# Nanobody substitutions at the interface with a sigma-70 region 4 domain protein

The target is an RNA polymerase sigma factor 70 region 4 type 2 domain-containing protein from Erysipelotrichales. The site considered here is largely helical, with an adjoining loop near the C-terminus. The binder is a 120-residue nanobody (VHH).

Target sequence: MEWREEKILVKGIFEEKRSLDGIILLFRNIDQKTLLNSQIALIERHKNLEIIIETCLSALGKQEQKIIKLSYNEGLTNYNLSEALNISERSVATYKRDATIKFAKMIKIFLGLLD

Starting nanobody sequence: EVQLLESGGGEVQPGGSLRLSCAASGFTIRKHTISWYRQAPGKQREWVSVINKGGDLQYAESVKGRFTISRDNAKNTLYLQMSSLRAEDTAVYYCARQQYKTTGLGLLSWGQGTLVTVKP

This is the structural model for those sequences.
Amino acid sequence: MEWREEKILVKGIFEEKRSLDGIILLFRNIDQKTLLNSQIALIERHKNLEIIIETCLSALGKQEQKIIKLSYNEGLTNYNLSEALNISERSVATYKRDATIKFAKMIKIFLGLLD
Amino acid sequence: EVQLLESGGGEVQPGGSLRLSCAASGFTIRKHTISWYRQAPGKQREWVSVINKGGDLQYAESVKGRFTISRDNAKNTLYLQMSSLRAEDTAVYYCARQQYKTTGLGLLSWGQGTLVTVKP
């Protein structure tokens, strides 16, 4: 309803980031001179995604950045977040919604998806 | 060849104003997402502001209300109007073009930077 599209976008961004994290680890022992073109493209996509994520996070306040990272990158539940941040689960839900909307707007700006 | 040339930096007193320019060549500034970043001595480079091809813009929280990003498409130039400057705004300021495609090694095309010093 009010933030479903934003949540899906942000979740997808971090799912891709985590997938690329895993794939890049598979390349850690390969000589860079022997990398395939497809492997090079994945490495560059991963680097680009990391820069975009960090830039978009920097548009948020420090607590909002923490909530986005812990929720979407680390997979913490609202309960885990409430314990980590020393606030109620209801407050976590509100802060997560607001931070997700802000982050999604930034992602759309940088990727040129707003129109 | 893509080039970004920053200018307009200098020394100012706290509360002062400066306007930074970023002259672009080798591409059309209107067709790309262009950003300002800054790097203070001993700190990581941080994002300041962005404007995309549709005119959507945003600012880092630390500069909202004090800085204004704009562009002049006829001059192919990006601007950053800075006001109410503080000591913590002292940094080398860079403009950067965002890449939409994975080509080569760089994820952003950077200028050489222009130094802004806000005196204590």

Residues are numbered sequentially along each chain, without an antibody numbering scheme. All structures and binding effects are computed estimates that await experimental confirmation.

In the starting model, binder Thr33 in CDR1 and Val50 and Asn52 in CDR2 gather around target Ile109 and Phe110. The framework residues Tyr37 and Trp47 meet target Thr55, while CDR3 reaches target Leu111 and Glu44. Every substitution is made in the binder, on the best design so far, termed the incumbent.

## Design 1: p.Gly104Tyr

The substitution p.Gly104Tyr in CDR3 is predicted to have an essentially neutral influence on binding. Glycine makes no stable contact, whereas tyrosine rests against target Arg45. An aromatic ring can pair well with arginine, but this contact brings no evident benefit, and the starting design remains the incumbent.

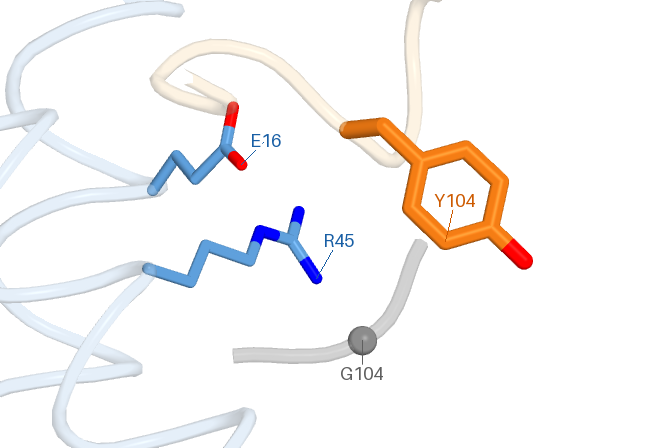
The p.Gly104Tyr site, with the old binder laid onto the new pose, showing the old residue in gray, the new in orange, and target Glu16 and Arg45 in blue. In every panel, a dashed line is a polar contact in that particular model; a bond that most other predictions lack is treated as absent in the text.

## Design 2: p.Lys53Ser and p.Gly106Pro

Against the incumbent, p.Lys53Ser with p.Gly106Pro likely loses heavily on predicted binding. Binder Lys53 in CDR2 originally grazes target Gly112, and Gly106 in CDR3 has no consistent partner. The variant cannot be placed reliably on the target. Proline may exclude a loop conformation that glycine allows, although this pair does not separate the two effects. Neither substitution is kept.

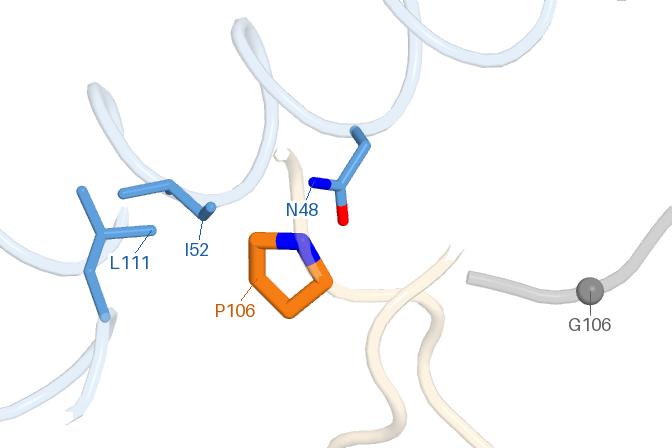
The p.Gly106Pro site, with the variant laid onto the earlier pose beside target Asn48, Ile52 and Leu111.

## Design 3: p.Thr33Asn

Carrying p.Thr33Asn, the binder is expected to attach far less firmly. The CDR1 threonine lies against target Phe110, and with asparagine no dependable complex emerges. Asparagine can still form hydrogen bonds, but its amide lacks threonine's compact arrangement of methyl and hydroxyl groups, which probably suits this spot. Thr33 stays.

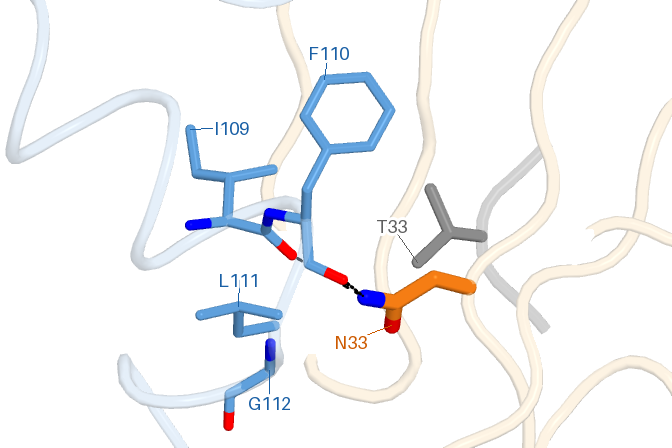
The p.Thr33Asn site with target Ile109, Phe110, Leu111 and Gly112.

## Design 4: p.Thr33Ile and p.Gly104Ala

Together, p.Thr33Ile and p.Gly104Ala are predicted to disfavor binding strongly. In the incumbent, Thr33 contacts target Phe110 and Gly104 has no steady partner; the variant's placement is uncertain. Isoleucine may be too bulky or miss the hydroxyl, while alanine may restrict CDR3. Their shares are unresolved, and both are discarded.

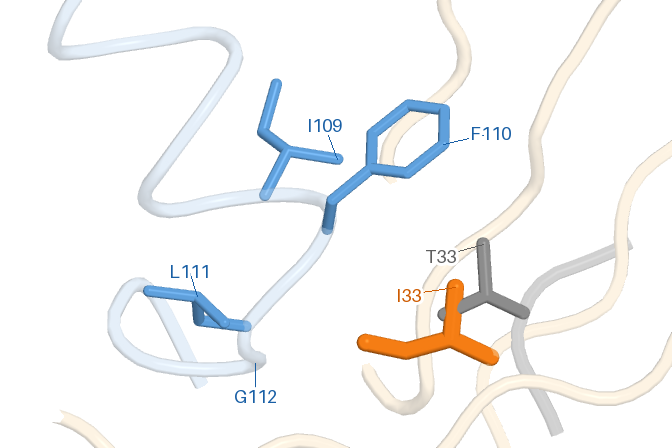
The p.Thr33Ile site beside target residues Ile109 to Gly112.

## Design 5: p.Thr33Val and p.Leu105Val

The pairing of p.Thr33Val and p.Leu105Val likely loses to the incumbent on computed binding. It alters the residue touching target Phe110 and a CDR3 leucine without stable contacts, and yields no trustworthy pose. Valine nearly matches threonine in shape, so the loss hints that the hydroxyl matters, although p.Leu105Val may contribute. The starting design stands.

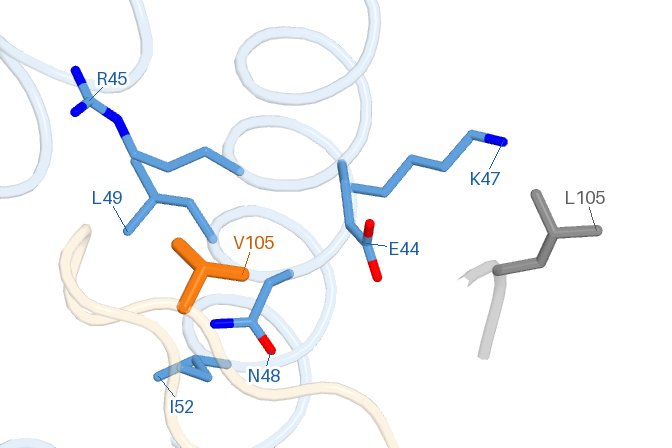
The p.Leu105Val site, with the variant laid onto the earlier pose near target Glu44, Arg45, Lys47, Asn48, Leu49 and Ile52.

## Design 6: p.Gln98Phe

With p.Gln98Phe, the binder is predicted to attach more firmly. Glutamine at this CDR3 position only brushes target Ile52 and Phe110, whereas phenylalanine packs against both. The ring plausibly fills a hydrophobic space that a polar amide serves poorly, bridging two target segments distant in sequence. This design becomes the incumbent.

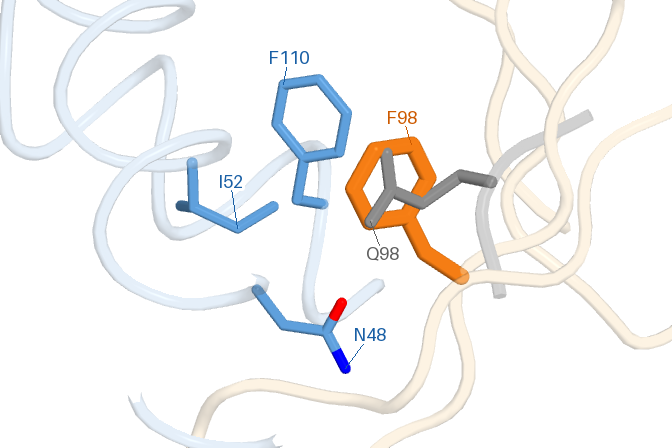
The p.Gln98Phe site with target Asn48, Ile52 and Phe110.

## Design 7: p.Asn52Tyr

Within CDR2, p.Asn52Tyr strongly disfavors modelled binding. Binder Asn52 sits against target Ile109 and hydrogen-bonds to its backbone, while the tyrosine variant finds no well-defined pose. A short amide can approach a main chain closely, and the much larger ring probably cannot reproduce that geometry. Asparagine is retained.

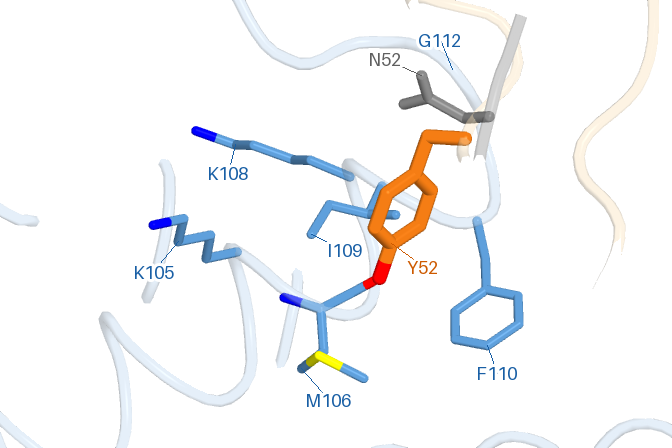
The p.Asn52Tyr variant laid onto the earlier pose, with target Lys105, Met106, Lys108, Ile109, Phe110 and Gly112.

## Design 8: p.Gln58Ile and p.Leu108Lys

Against the incumbent, p.Gln58Ile with p.Leu108Lys is expected to lose on binding by a wide margin. Binder Gln58 in CDR2 contacts target Met106, and Leu108 in CDR3 contacts target Ile51; the variant's contacts cannot be assigned with confidence. A charge beside target Ile51 may be costly, as may a branched side chain at binder position 58. Neither is carried forward.

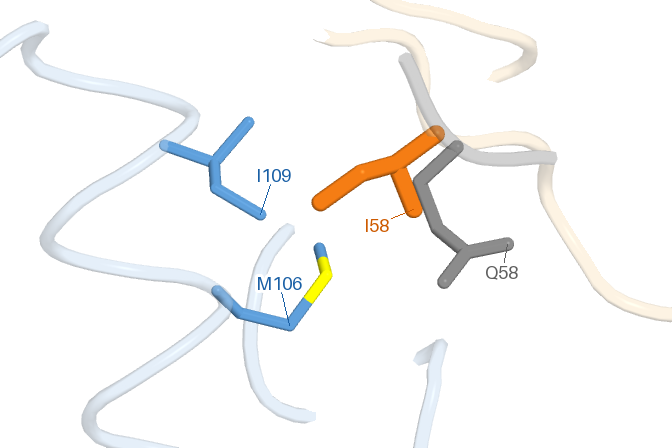
The p.Gln58Ile site with target Met106 and Ile109.

## Design 9: p.Thr103Ser

Carrying p.Thr103Ser, the binder is expected to attach about as firmly as before. Threonine and serine at this CDR3 position both make only glancing contact with target Arg45, suggesting that the methyl group contributes little. The incumbent is unchanged.

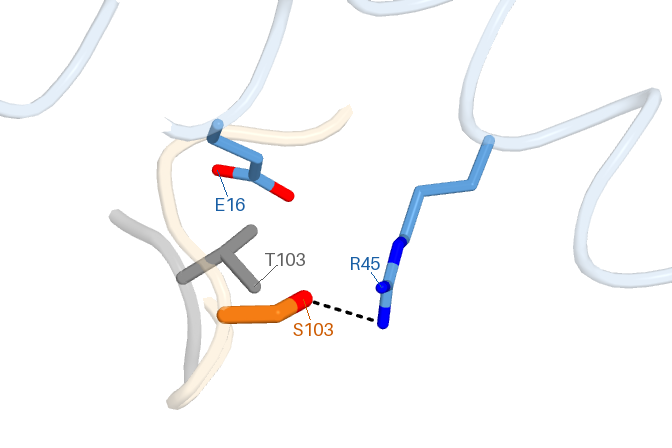
The p.Thr103Ser site with target Glu16 and Arg45.

## Design 10: p.Lys53Arg

The CDR2 substitution p.Lys53Arg has a roughly neutral influence on predicted binding. Lysine has no persistent contact in this incumbent, whereas arginine forms a salt bridge with target Asp115. That residue ends the target chain, where mobility and competition from water may offset the attraction. The substitution is not adopted.

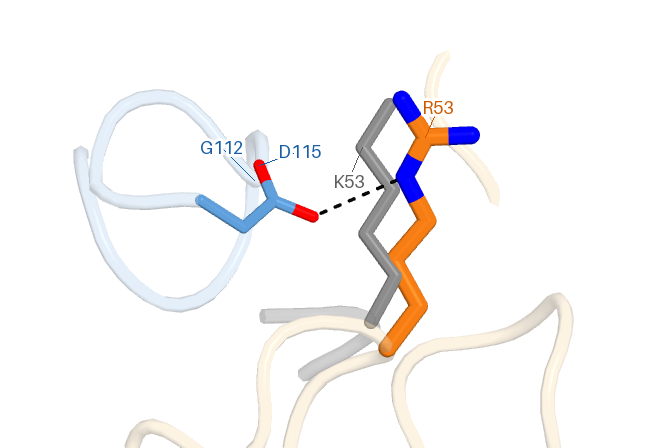
The p.Lys53Arg site with target Gly112 and Asp115.

## Design 11: p.Lys53Ser and p.Tyr100Val

The combination of p.Lys53Ser and p.Tyr100Val likely ties with the incumbent on computed binding. Binder position 53 has no stable partner before or after, and valine gives up the contact between CDR3 Tyr100 and target Leu111. That contact appears dispensable in this background. The tolerance of serine also points to proline as the likelier cause of the loss in design 2. Neither substitution is retained.

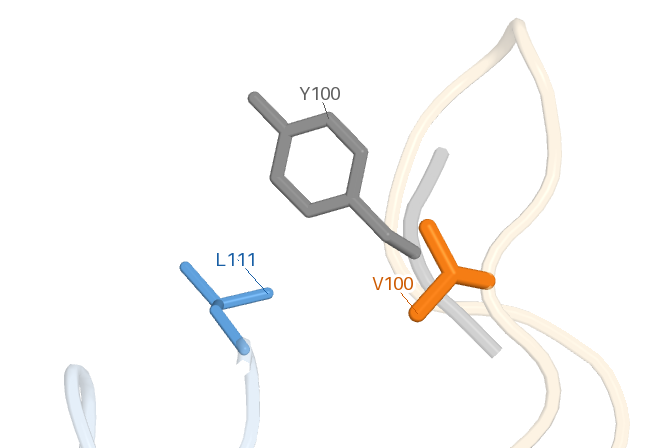
The p.Tyr100Val site with target Leu111.

## Design 12: p.Leu105Gly and p.Leu108Phe

Bearing p.Leu105Gly and p.Leu108Phe, the binder is predicted to attach more firmly. In the incumbent, Leu105 lies against target Leu49 and Ile52; glycine leaves those residues and just reaches target Arg45. Meanwhile, phenylalanine extends the contact of binder position 108 from target Ile51 to Asn48 and Ile52 as well.

The broader ring may cover this helical face better, and glycine may let CDR3 settle around it, but neither effect is isolated. Both substitutions join Phe98 in the new incumbent.

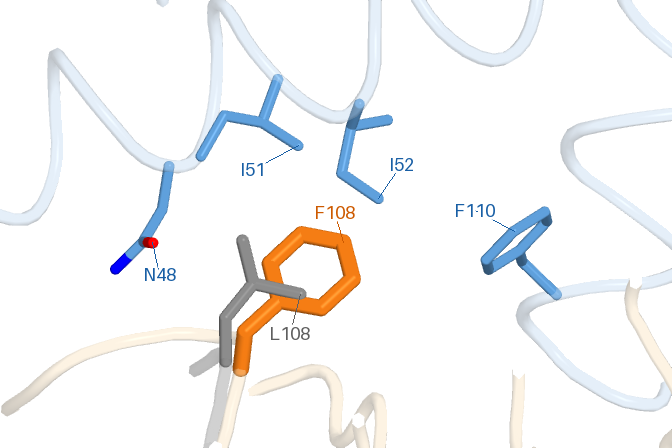
The p.Leu108Phe site with target Asn48, Ile51, Ile52 and Phe110.

## Design 13: p.Tyr100Ser and p.Phe108Ala

Within CDR3, p.Tyr100Ser and p.Phe108Ala together disfavor predicted binding. Serine loses the contact with target Leu111, and alanine keeps target Asn48 but no longer reaches Ile51 or Ile52.

Elsewhere, binder Thr33 shifts its hydrogen bond from the backbone of target Phe110 to that of Ile109. Binder Asn52 loses its bond to target Ile109, binder Asp56 leaves target Leu114, and binder Trp47 gains contact with target Phe110. Since design 11 tolerates losing Tyr100, removal of the Phe108 ring is the more plausible cause, though serine is not tested alone. The incumbent holds.

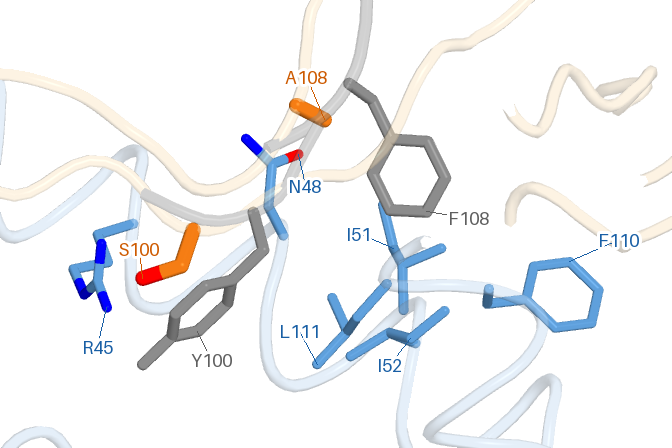
The p.Phe108Ala and p.Tyr100Ser sites with target Arg45, Asn48, Ile51, Ile52, Phe110 and Leu111.

## Design 14: p.Ser35Arg

Against the incumbent, p.Ser35Arg is predicted to lose heavily on binding. The small CDR1 serine sits against target Phe110, and the arginine variant has no convincing placement. There is probably too little room for a long, charged side chain beside this aromatic ring. Ser35 stays.

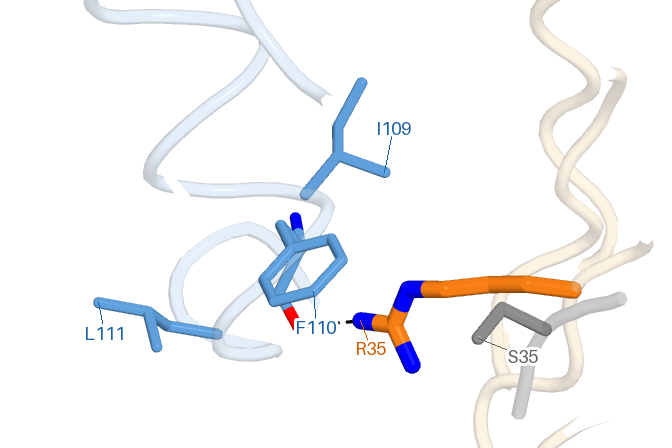
The p.Ser35Arg site with target Ile109, Phe110 and Leu111.

## Design 15: p.Gly54Lys and p.Gly106Ser

Carrying p.Gly54Lys and p.Gly106Ser, the binder is expected to hold the target more firmly. In CDR2, Gly54 has no lasting contact, whereas lysine lies against target Gly112 and hydrogen-bonds to the backbone of Gly112 and Leu114. In CDR3, serine turns a marginal contact with target Asn48 into a hydrogen bond.

Further hydrogen bonds link binder Tyr100 to target Glu16, the binder Gly104 backbone to target Arg45, and the binder Phe108 backbone to target Asn48. Lysine may suit the exposed carbonyls of the target loop while serine helps seat CDR3, but the gain belongs to the pair. Both enter the incumbent.

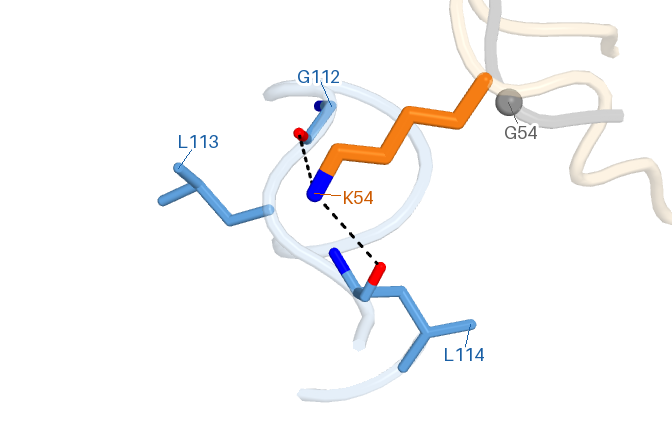
The p.Gly54Lys site with target Gly112, Leu113 and Leu114.

## Design 16: p.Tyr100Leu and p.Ser106Tyr

The CDR3 substitutions p.Tyr100Leu and p.Ser106Tyr jointly disfavor modelled binding. Leucine retains target Leu111 but loses the contact with Ile13 and the hydrogen bond to Glu16. Binder Tyr106 now bonds to target Glu16 and packs against that residue, Arg45, Leu49 and Ile52. It bonds to target Asn48 through its backbone, where serine uses its side chain.

Elsewhere, binder Trp47 gains target Ser58 and Ala59, and binder Asn52 shifts its packing from target Gly112 to Ile109. Binder Ser35 leaves target Phe110, and binder Lys54 loses its bond to target Gly112. The pair may shift the whole nanobody, so that extensive local contact comes at a distant cost. Neither substitution is kept.

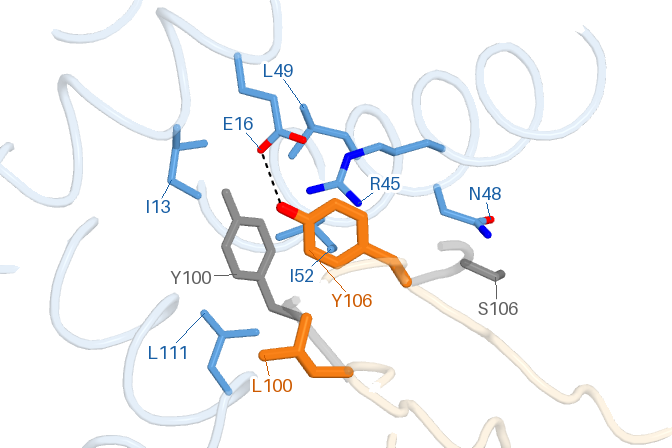
The p.Ser106Tyr and p.Tyr100Leu sites with target Ile13, Glu16, Arg45, Asn48, Leu49, Ile52 and Leu111.

## The best design

Design 15 is the best overall, carrying p.Gly54Lys, p.Gln98Phe, p.Leu105Gly, p.Gly106Ser and p.Leu108Phe. Its predicted binding is far better than that of the starting design, and its interface is modelled with confidence.

Final nanobody sequence: EVQLLESGGGEVQPGGSLRLSCAASGFTIRKHTISWYRQAPGKQREWVSVINKKGDLQYAESVKGRFTISRDNAKNTLYLQMSSLRAEDTAVYYCARFQYKTTGGSLFSWGQGTLVTVKP

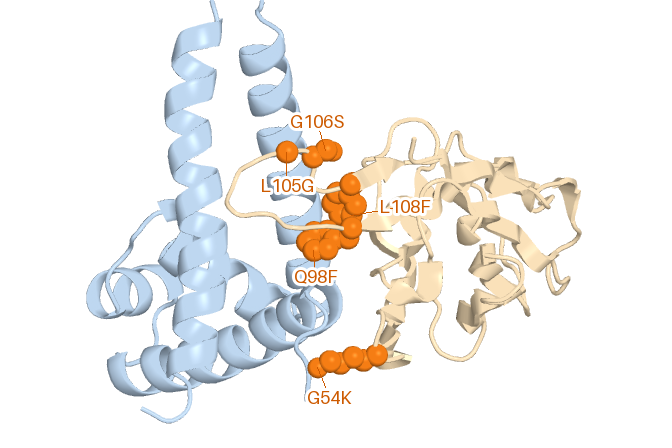
The final complex, with the target pale blue, the binder pale orange, and side chains that differ from the start as orange spheres.

## What the target asks of a binder

The predictions favor aromatic coverage of target Ile51, Ile52 and Phe110, supplied by binder Phe98 and Phe108; only Phe98 is supported by a single substitution. They also favor compact polar residues nearby: binder Thr33 and Asn52, which bond to the target backbone, and Ser35. Binder Tyr37, Trp47, Val50 and Trp110 add packing but are not varied.

Around this core, the favored design has Lys54 bonding to the target's C-terminal loop and small residues at binder positions 105 and 106, with the CDR3 backbone bonding to target Arg45 and Asn48. Binder positions 53, 100, 103 and 104 each tolerate some change, although Tyr100 may matter more once it reaches target Glu16.

The predictions argue against replacing binder Thr33 or placing large side chains at positions 35 and 52. Less conclusively, because the evidence comes from pairs, they disfavor lysine or alanine at 108, proline or tyrosine at 106, and isoleucine at 58.